A phenylalanine on a loop of the target, a STAS-like domain-containing protein from Gammaproteobacteria, rests against both the framework and CDR3 of a nanobody binder. Every structure and outcome here is a computed prediction, not a measurement.

Target: MMSITIDVASKFSPLPFGRYLTDGGNSGTRFREEVLKQALLESDEQITLDFSNVSIGVGSSFLEEAFGGLVRQGFKAEDILKRVKVTGGMSAYNSQVIRFVERAKLQYSKEQHATNC

Starting binder: DVQLVESGGGLVQPGGSLRLSCAASGRTFSRFTMGWFRQAPGKEREFIGAIDISGGSAYYALSEKGRFTISRDNSKNTLYLQMNSLRPEDTAVYYCAAIADPADDDIDLDYWGQGTLVTVSS

Predicted structure:
Amino acid sequence: MMSITIDVASKFSPLPFGRYLTDGGNSGTRFREEVLKQALLESDEQITLDFSNVSIGVGSSFLEEAFGGLVRQGFKAEDILKRVKVTGGMSAYNSQVIRFVERAKLQYSKEQHATNC
Amino acid sequence: DVQLVESGGGLVQPGGSLRLSCAASGRTFSRFTMGWFRQAPGKEREFIGAIDISGGSAYYALSEKGRFTISRDNSKNTLYLQMNSLRPEDTAVYYCAAIADPADDDIDLDYWGQGTLVTVSS
């Protein structure tokens, strides 16, 4: 099985911060659109996101927007959790990514159910 | 929940200095990474820098070139931005922001202040 490792600091920013594009250029939305989604769409390989060289602690809003946002855009939660791993930085990052993807899955299912009426 | 209020903005001449404060209330201030941002009219919000929970490490966007210093006093629930050698291009509304520690499982929101205006003009 082939895998890709992405150094978040060099491929995106050593200072990821914020949720929305209006929060600045290093936000979770920009990371999702420019790095994470591109990597997922370019191949079927596993992706390791390495936060070891990020200079500050990445906030919950950044992680929720990046990963929960994929689910809200229609990426399957199971595929995200199978293909994407988080390493480096704080030990809590991986568990928070799992939590946010699963939480967004529940919310996405509720929205799809409501619109099918 | 955290409420953030910036203060210390105003009119200053080029080459002058200002110290901005960001007073926090609500949830424990010491559990947040804190950051400073600014937004000039018609421009995208710009990241200035951030400081970790302990206040021991501050990190800056490269464009600041050592003119700005971020500090925090967790005993006063206050974040500071010391700005020196101010230039007209530093004119902006300055915002502080708080981001929850990822280990805190009940918070996934950023908190922002309303901003304080800094005008650098002769």

Numbering runs sequentially along each chain, without an antibody scheme. The phenylalanine is target F17, initially surrounded by binder F37, F47, A97 and I99. CDR2 lies against target S55 and I56, while CDR3 reaches the helices bearing target S60, S61, Q96 and R99. Each round modifies the parent, the best design so far.

## Round 1: D52N/D101I/A103S

Binder D52 in CDR2 has no stable contact. In CDR3, D101 grazes target S60 and M90, and A103 grazes target A92. Next to the parent, this variant is predicted to bind better, and all three substitutions are kept.

N52 still lacks a steady partner, and I101 brushes target S60. S103 makes backbone hydrogen bonds to target Q96 and R99, and binder D106 gains a salt bridge to that arginine. Firmer helix contacts may help, but this round cannot apportion credit.

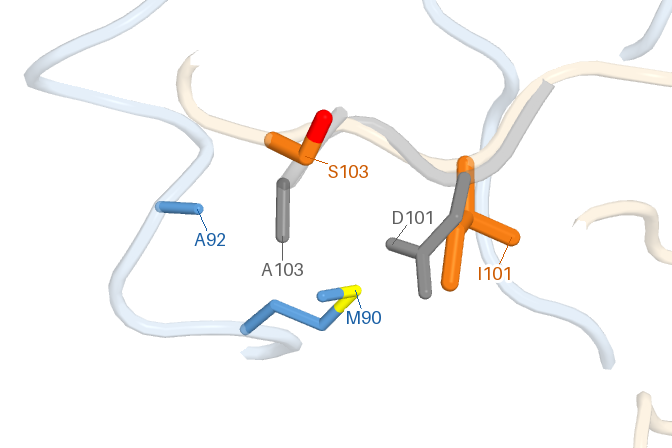
Binder A103S and D101I near target M90 and A92, with old side chains gray, new ones orange and target residues blue. In every panel, a dashed line is a polar contact in that particular model; a bond that most other predictions lack is treated as absent in the text.

## Round 2: D110S

Binder D110 in CDR3 hydrogen bonds to target S61 and sits near the like charge of target D23. The D110S variant is predicted to be a far weaker binder than the parent and is dropped.

No reliable pose emerges. Whatever repulsion serine relieves, the aspartate's hydrogen bond may be worth more.

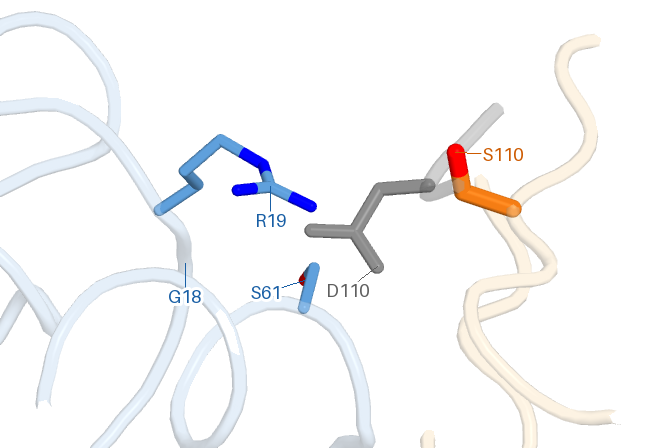
Binder D110S with target G18, R19 and S61.

## Round 3: I107L

Binder I107 in CDR3 makes a backbone hydrogen bond to target S60. When I107L is introduced into the parent, predicted binding improves, and leucine is carried forward.

L107 makes the same bond, so the contacts do not explain the gain.

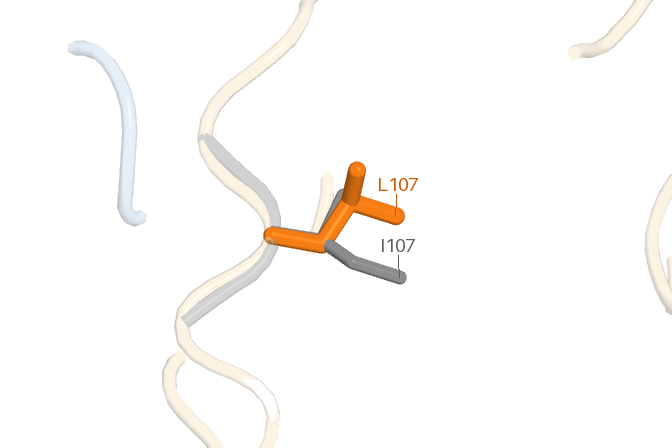
Binder I107L, with no target residue close enough to draw.

## Round 4: S103W

Binder S103 makes backbone hydrogen bonds to target Q96 and R99. According to the structural model, S103W decreases binding, so serine stays.

W103 keeps only the Q96 bond. Binder D104 gains a salt bridge to target R99, but binder D106 trades its hydrogen bond to target Q96 and its packing against R99 and F100 for a backbone bond to target R103. The bulky indole probably shifts the loop along the helix.

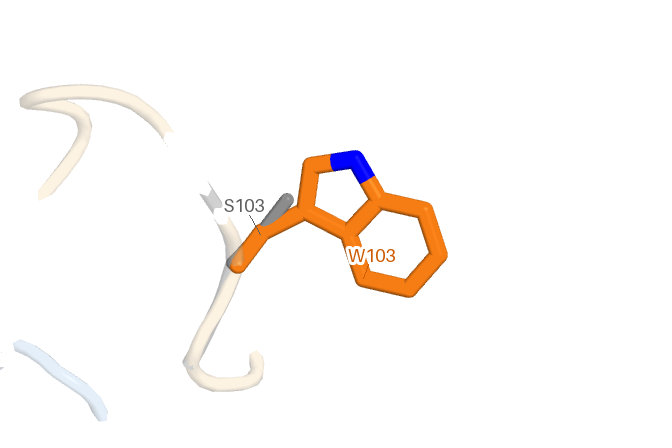
Binder S103W, with no target residue within drawing range.

## Round 5: G35I/I99V/D110Q

Binder G35 in CDR1 has no lasting contact, I99 lies against target F17, and D110 bonds to target S61. In silico, this variant's affinity declines sharply relative to the parent, which is retained.

The binder cannot be placed with confidence. Losing D110 could suffice, given round 2, so the effects of G35I and I99V remain unknown.

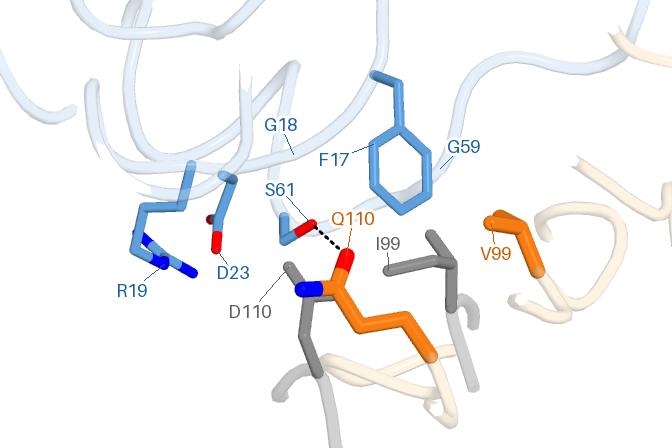
Binder D110Q and I99V among target F17, R19, D23 and S61.

## Round 6: D106E

Binder D106 in CDR3 hydrogen bonds to target Q96, leans on R99 and F100, and forms a salt bridge with R99. Compared with the parent, the binder carrying D106E shows a loss of predicted affinity and is set aside.

E106 retains only the salt bridge, and binder S103 loses its backbone bond to target R99. Since the charge is unchanged, the extra methylene likely spoils the fit against the helix.

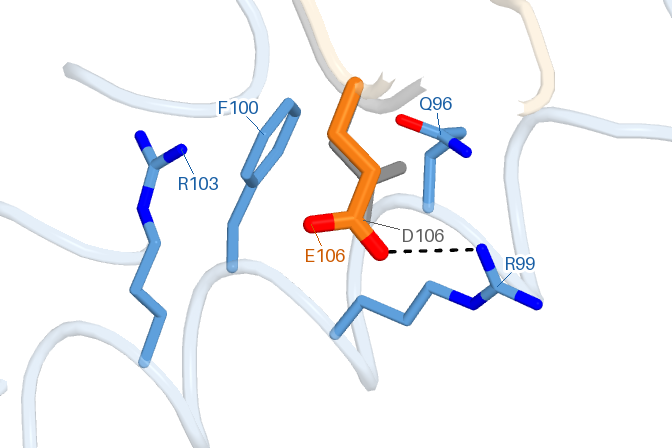
Binder D106E beside target Q96, R99, F100 and R103.

## Round 7: I101D

Binder I101 only brushes target S60, and this substitution restores the starting residue. Next to the parent, the I101D variant is predicted to bind far worse, so isoleucine stays.

D101 grazes target S60 and M90. Binder P102 regains a backbone bond to target Q96, but binder S103 loses both of its backbone bonds, and D106 its bond to Q96. A carboxylate beside the hydrophobic methionine may be costly to desolvate and unsettle the loop. This suggests that D101I contributes to the gain in round 1.

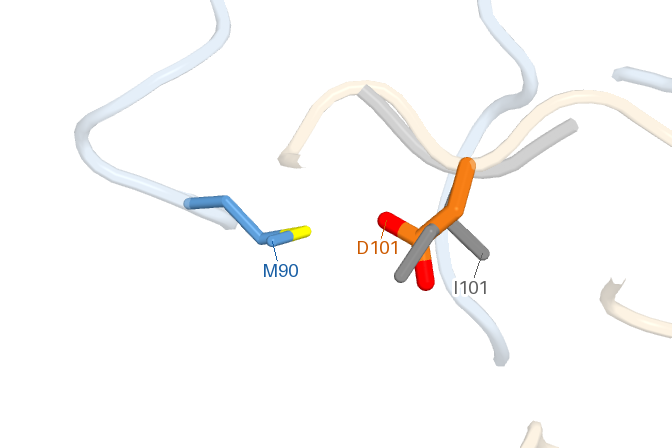
Binder I101D next to target M90.

## Round 8: D110Y

Tyrosine replaces binder D110, the hydrogen-bond partner of target S61. The variant is modelled as a much weaker binder than the parent and is discarded.

There is no dependable pose to inspect. Both small and large hydroxyl side chains fare badly here, suggesting a need for the carboxylate.

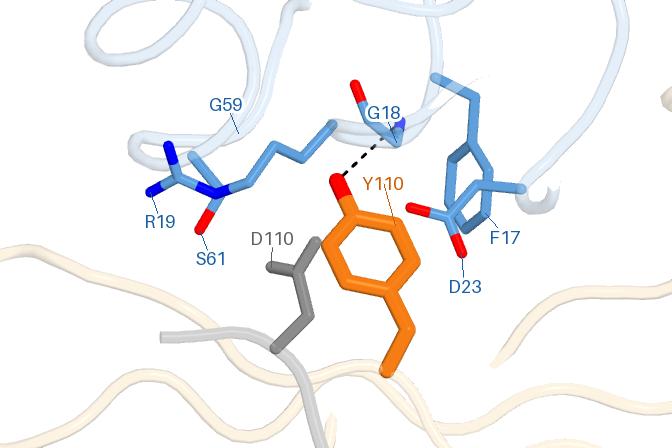
Binder D110Y amid target F17, R19, D23 and S61.

## Round 9: T33V/P102G/S103A

Binder T33 in CDR1 skims target I56. In CDR3, P102 rests on target G59, Y93 and Q96, and S103 bonds to target Q96 and R99. When these substitutions enter the parent, predicted binding declines, and none is kept.

V33 still skims I56, and A103 keeps both backbone bonds and adds one to target S60. G102 makes only glancing contacts, while binder L107 and D108 lose backbone bonds to target S60 and R19, respectively. Losing proline's packing and rigidity is a plausible cause, though it is not isolated.

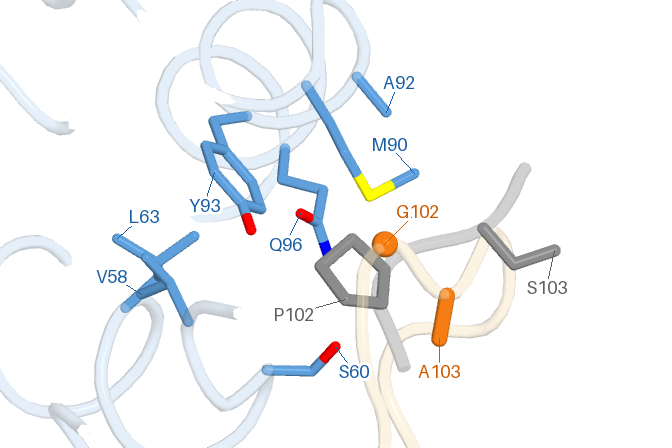
Binder P102G and S103A facing target S60, M90, Y93 and Q96.

## Round 10: I101L/D106N/D110N

Binder I101 brushes target S60, D106 engages target Q96, R99 and F100, and D110 bonds to target S61. According to the model, this combination greatly decreases binding, and the parent stands.

The pose is again uncertain, as with every replacement of D110. Even the similarly shaped asparagine may not stand in for the acid, although the other substitutions could contribute.

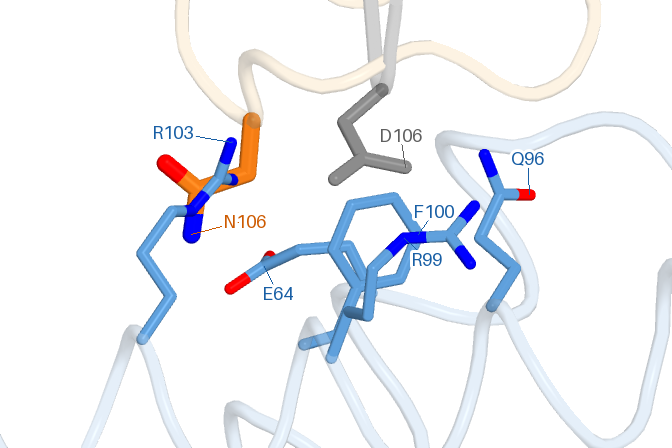
Binder D106N, laid onto the earlier design's pose, near target E64, Q96, R99, F100 and R103.

## Round 11: I99A

Binder I99 in CDR3 presses against target F17. In silico, the I99A variant's affinity improves greatly, and it becomes the parent.

A99 still contacts F17. Binder T33 now reaches that ring too and hydrogen bonds to the backbone of target G57, while binder N52 bonds to the backbone of target S55. Some contacts lapse, including binder Y59 with target I56. The smaller side chain probably lets the target loops settle closer to CDR1 and CDR2.

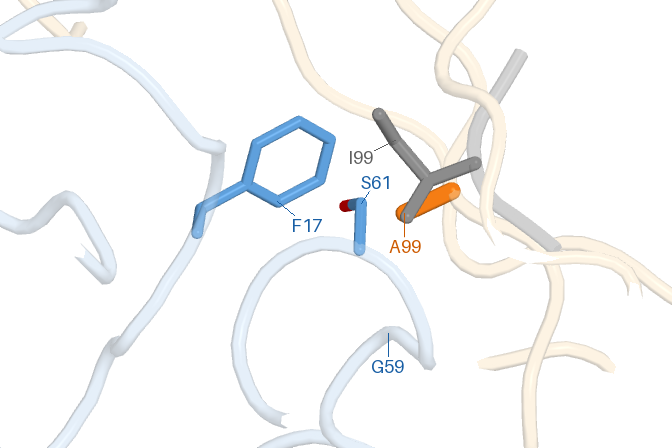
Binder I99A with target F17, G59 and S61.

## Round 12: I101E/P102G/S103G

In the new parent, binder I101 lies against target G57 and M90, P102 against target M90, Y93 and Q96, and S103 grazes target Q96 and R99. Compared with the parent, this variant shows a loss of computed affinity and is dropped.

E101 keeps only the G57 contact, G102 exchanges packing for a backbone bond to target S60, and G103 skims target R99. Reduced nonpolar cover over target M90 and Y93 may explain the combined effect.

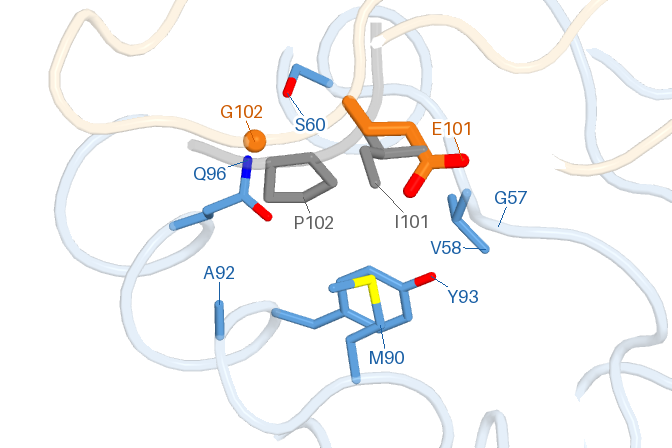
Binder P102G and I101E near target G57, S60, M90 and Y93.

## Round 13: T33S/A99Q/A100N

Binder T33 contacts target F17, I56 and G57, A99 touches target F17, and A100 shares a backbone-to-backbone hydrogen bond with target S60. Next to the parent, this variant is expected to bind worse and is not kept.

S33 holds the G57 bond but loses its packing, and N100 preserves the S60 bond. Q99 touches target F17 and G59 and bonds to the backbone of G18. Renewed bulk at binder position 99, the missing threonine methyl, or both may outweigh the added contacts.

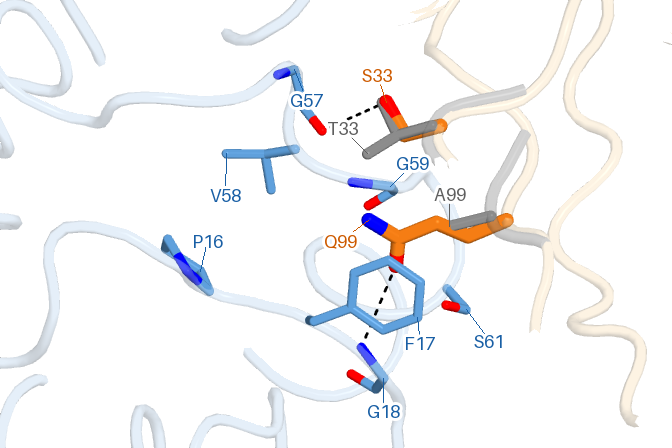
Binder A99Q and T33S around target F17, G18, G57 and G59.

## Round 14: A97L/A100H/P102Y

Binder A97 in CDR3 touches target F17, A100 bonds to target S60, and P102 covers target M90, Y93 and Q96. This variant is a weaker predicted binder than the parent, which stays.

L97 and H100 keep their predecessors' contacts, while Y102 meets target A92 in place of Y93. The larger side chains may fit less snugly, but none can be singled out.

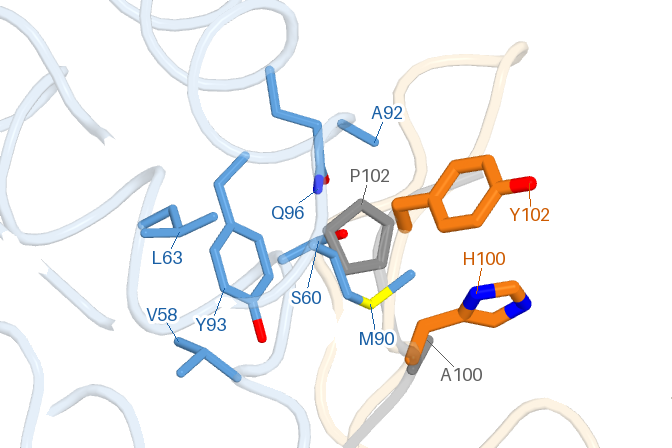
Binder P102Y and A100H beside target S60, M90, A92 and Y93.

## Round 15: D106S

Binder D106 hydrogen bonds to target Q96 and meets R99 through packing and a salt bridge. When D106S is introduced, predicted binding holds about steady, and the parent keeps its aspartate.

S106 hydrogen bonds to target R99. The salt bridge appears dispensable, and alongside round 6 this suggests that length matters more than charge here.

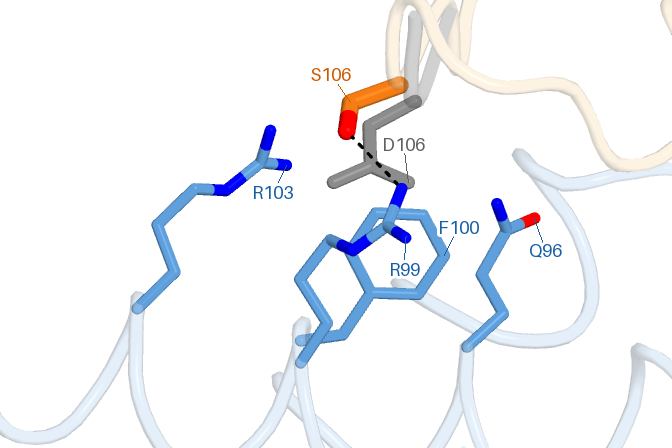
Binder D106S facing target Q96, R99, F100 and R103.

## Round 16: Y59H/I101Q/P102L

Binder Y59 in CDR2 rests on target L15 and S55, I101 on target G57 and M90, and P102 on target M90, Y93 and Q96. According to the structural model, these substitutions decrease binding, and they are not adopted.

H59 adds contact with target I56 and a bond to the S55 backbone, and Q101 keeps the same partners. L102 retains M90 but leaves target Y93 and Q96 for A92. Proline's loss is again a possible cause, confounded by the accompanying changes.

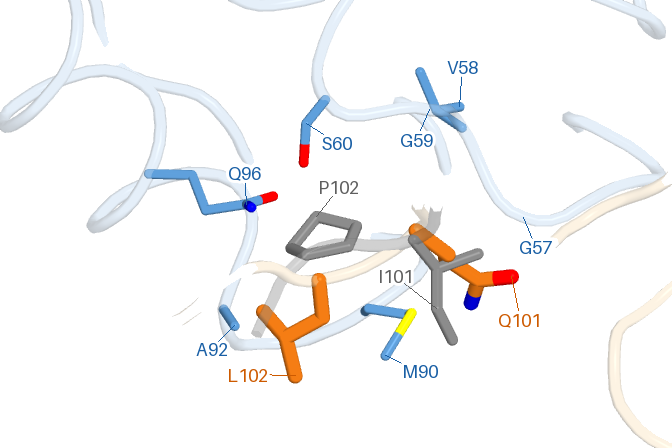
Binder P102L and I101Q near target G57, M90, A92 and Q96.

## Final design and target preferences

The best design is the round 11 variant, carrying D52N/I99A/D101I/A103S/I107L. Its interface is modelled with confidence, and its predicted binding is far better than that of the start.

Final binder: DVQLVESGGGLVQPGGSLRLSCAASGRTFSRFTMGWFRQAPGKEREFIGAINISGGSAYYALSEKGRFTISRDNSKNTLYLQMNSLRPEDTAVYYCAAAAIPSDDDLDLDYWGQGTLVTVSS

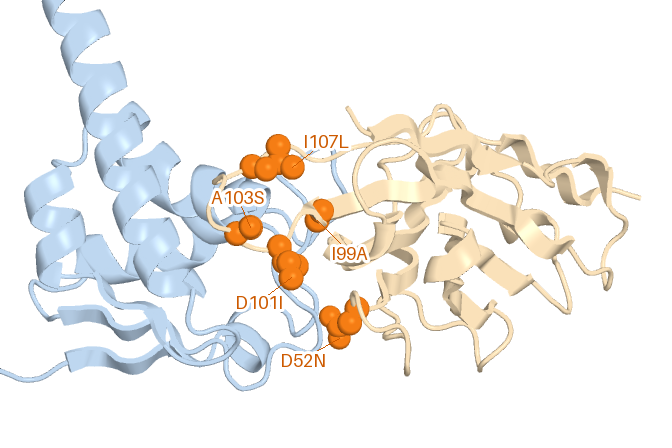
The final complex, with the target pale blue, the binder pale orange and side chains that differ from the start as orange spheres.

The predictions favor a roomy, largely nonpolar pocket for target F17, lined by binder T33, F37, F47, A97 and a small residue at 99. Binder T33 and N52 also supply hydrogen bonds to the target backbone at G57 and S55. Over target M90 and Y93, the preferred binder pair is hydrophobic I101 and rigid P102, although proline is only ever replaced alongside other changes.

Along the helices, the predictions favor binder D110 for target S61, leucine at binder 107, and a short polar side chain, aspartate or serine, at binder 106. Binder D108 forms salt bridges with target R19 and R103 but is untested. The changes to avoid in the binder are, above all, replacing D110 or putting aspartate at 101, along with bulk at 99, tryptophan at 103 and glutamate at 106.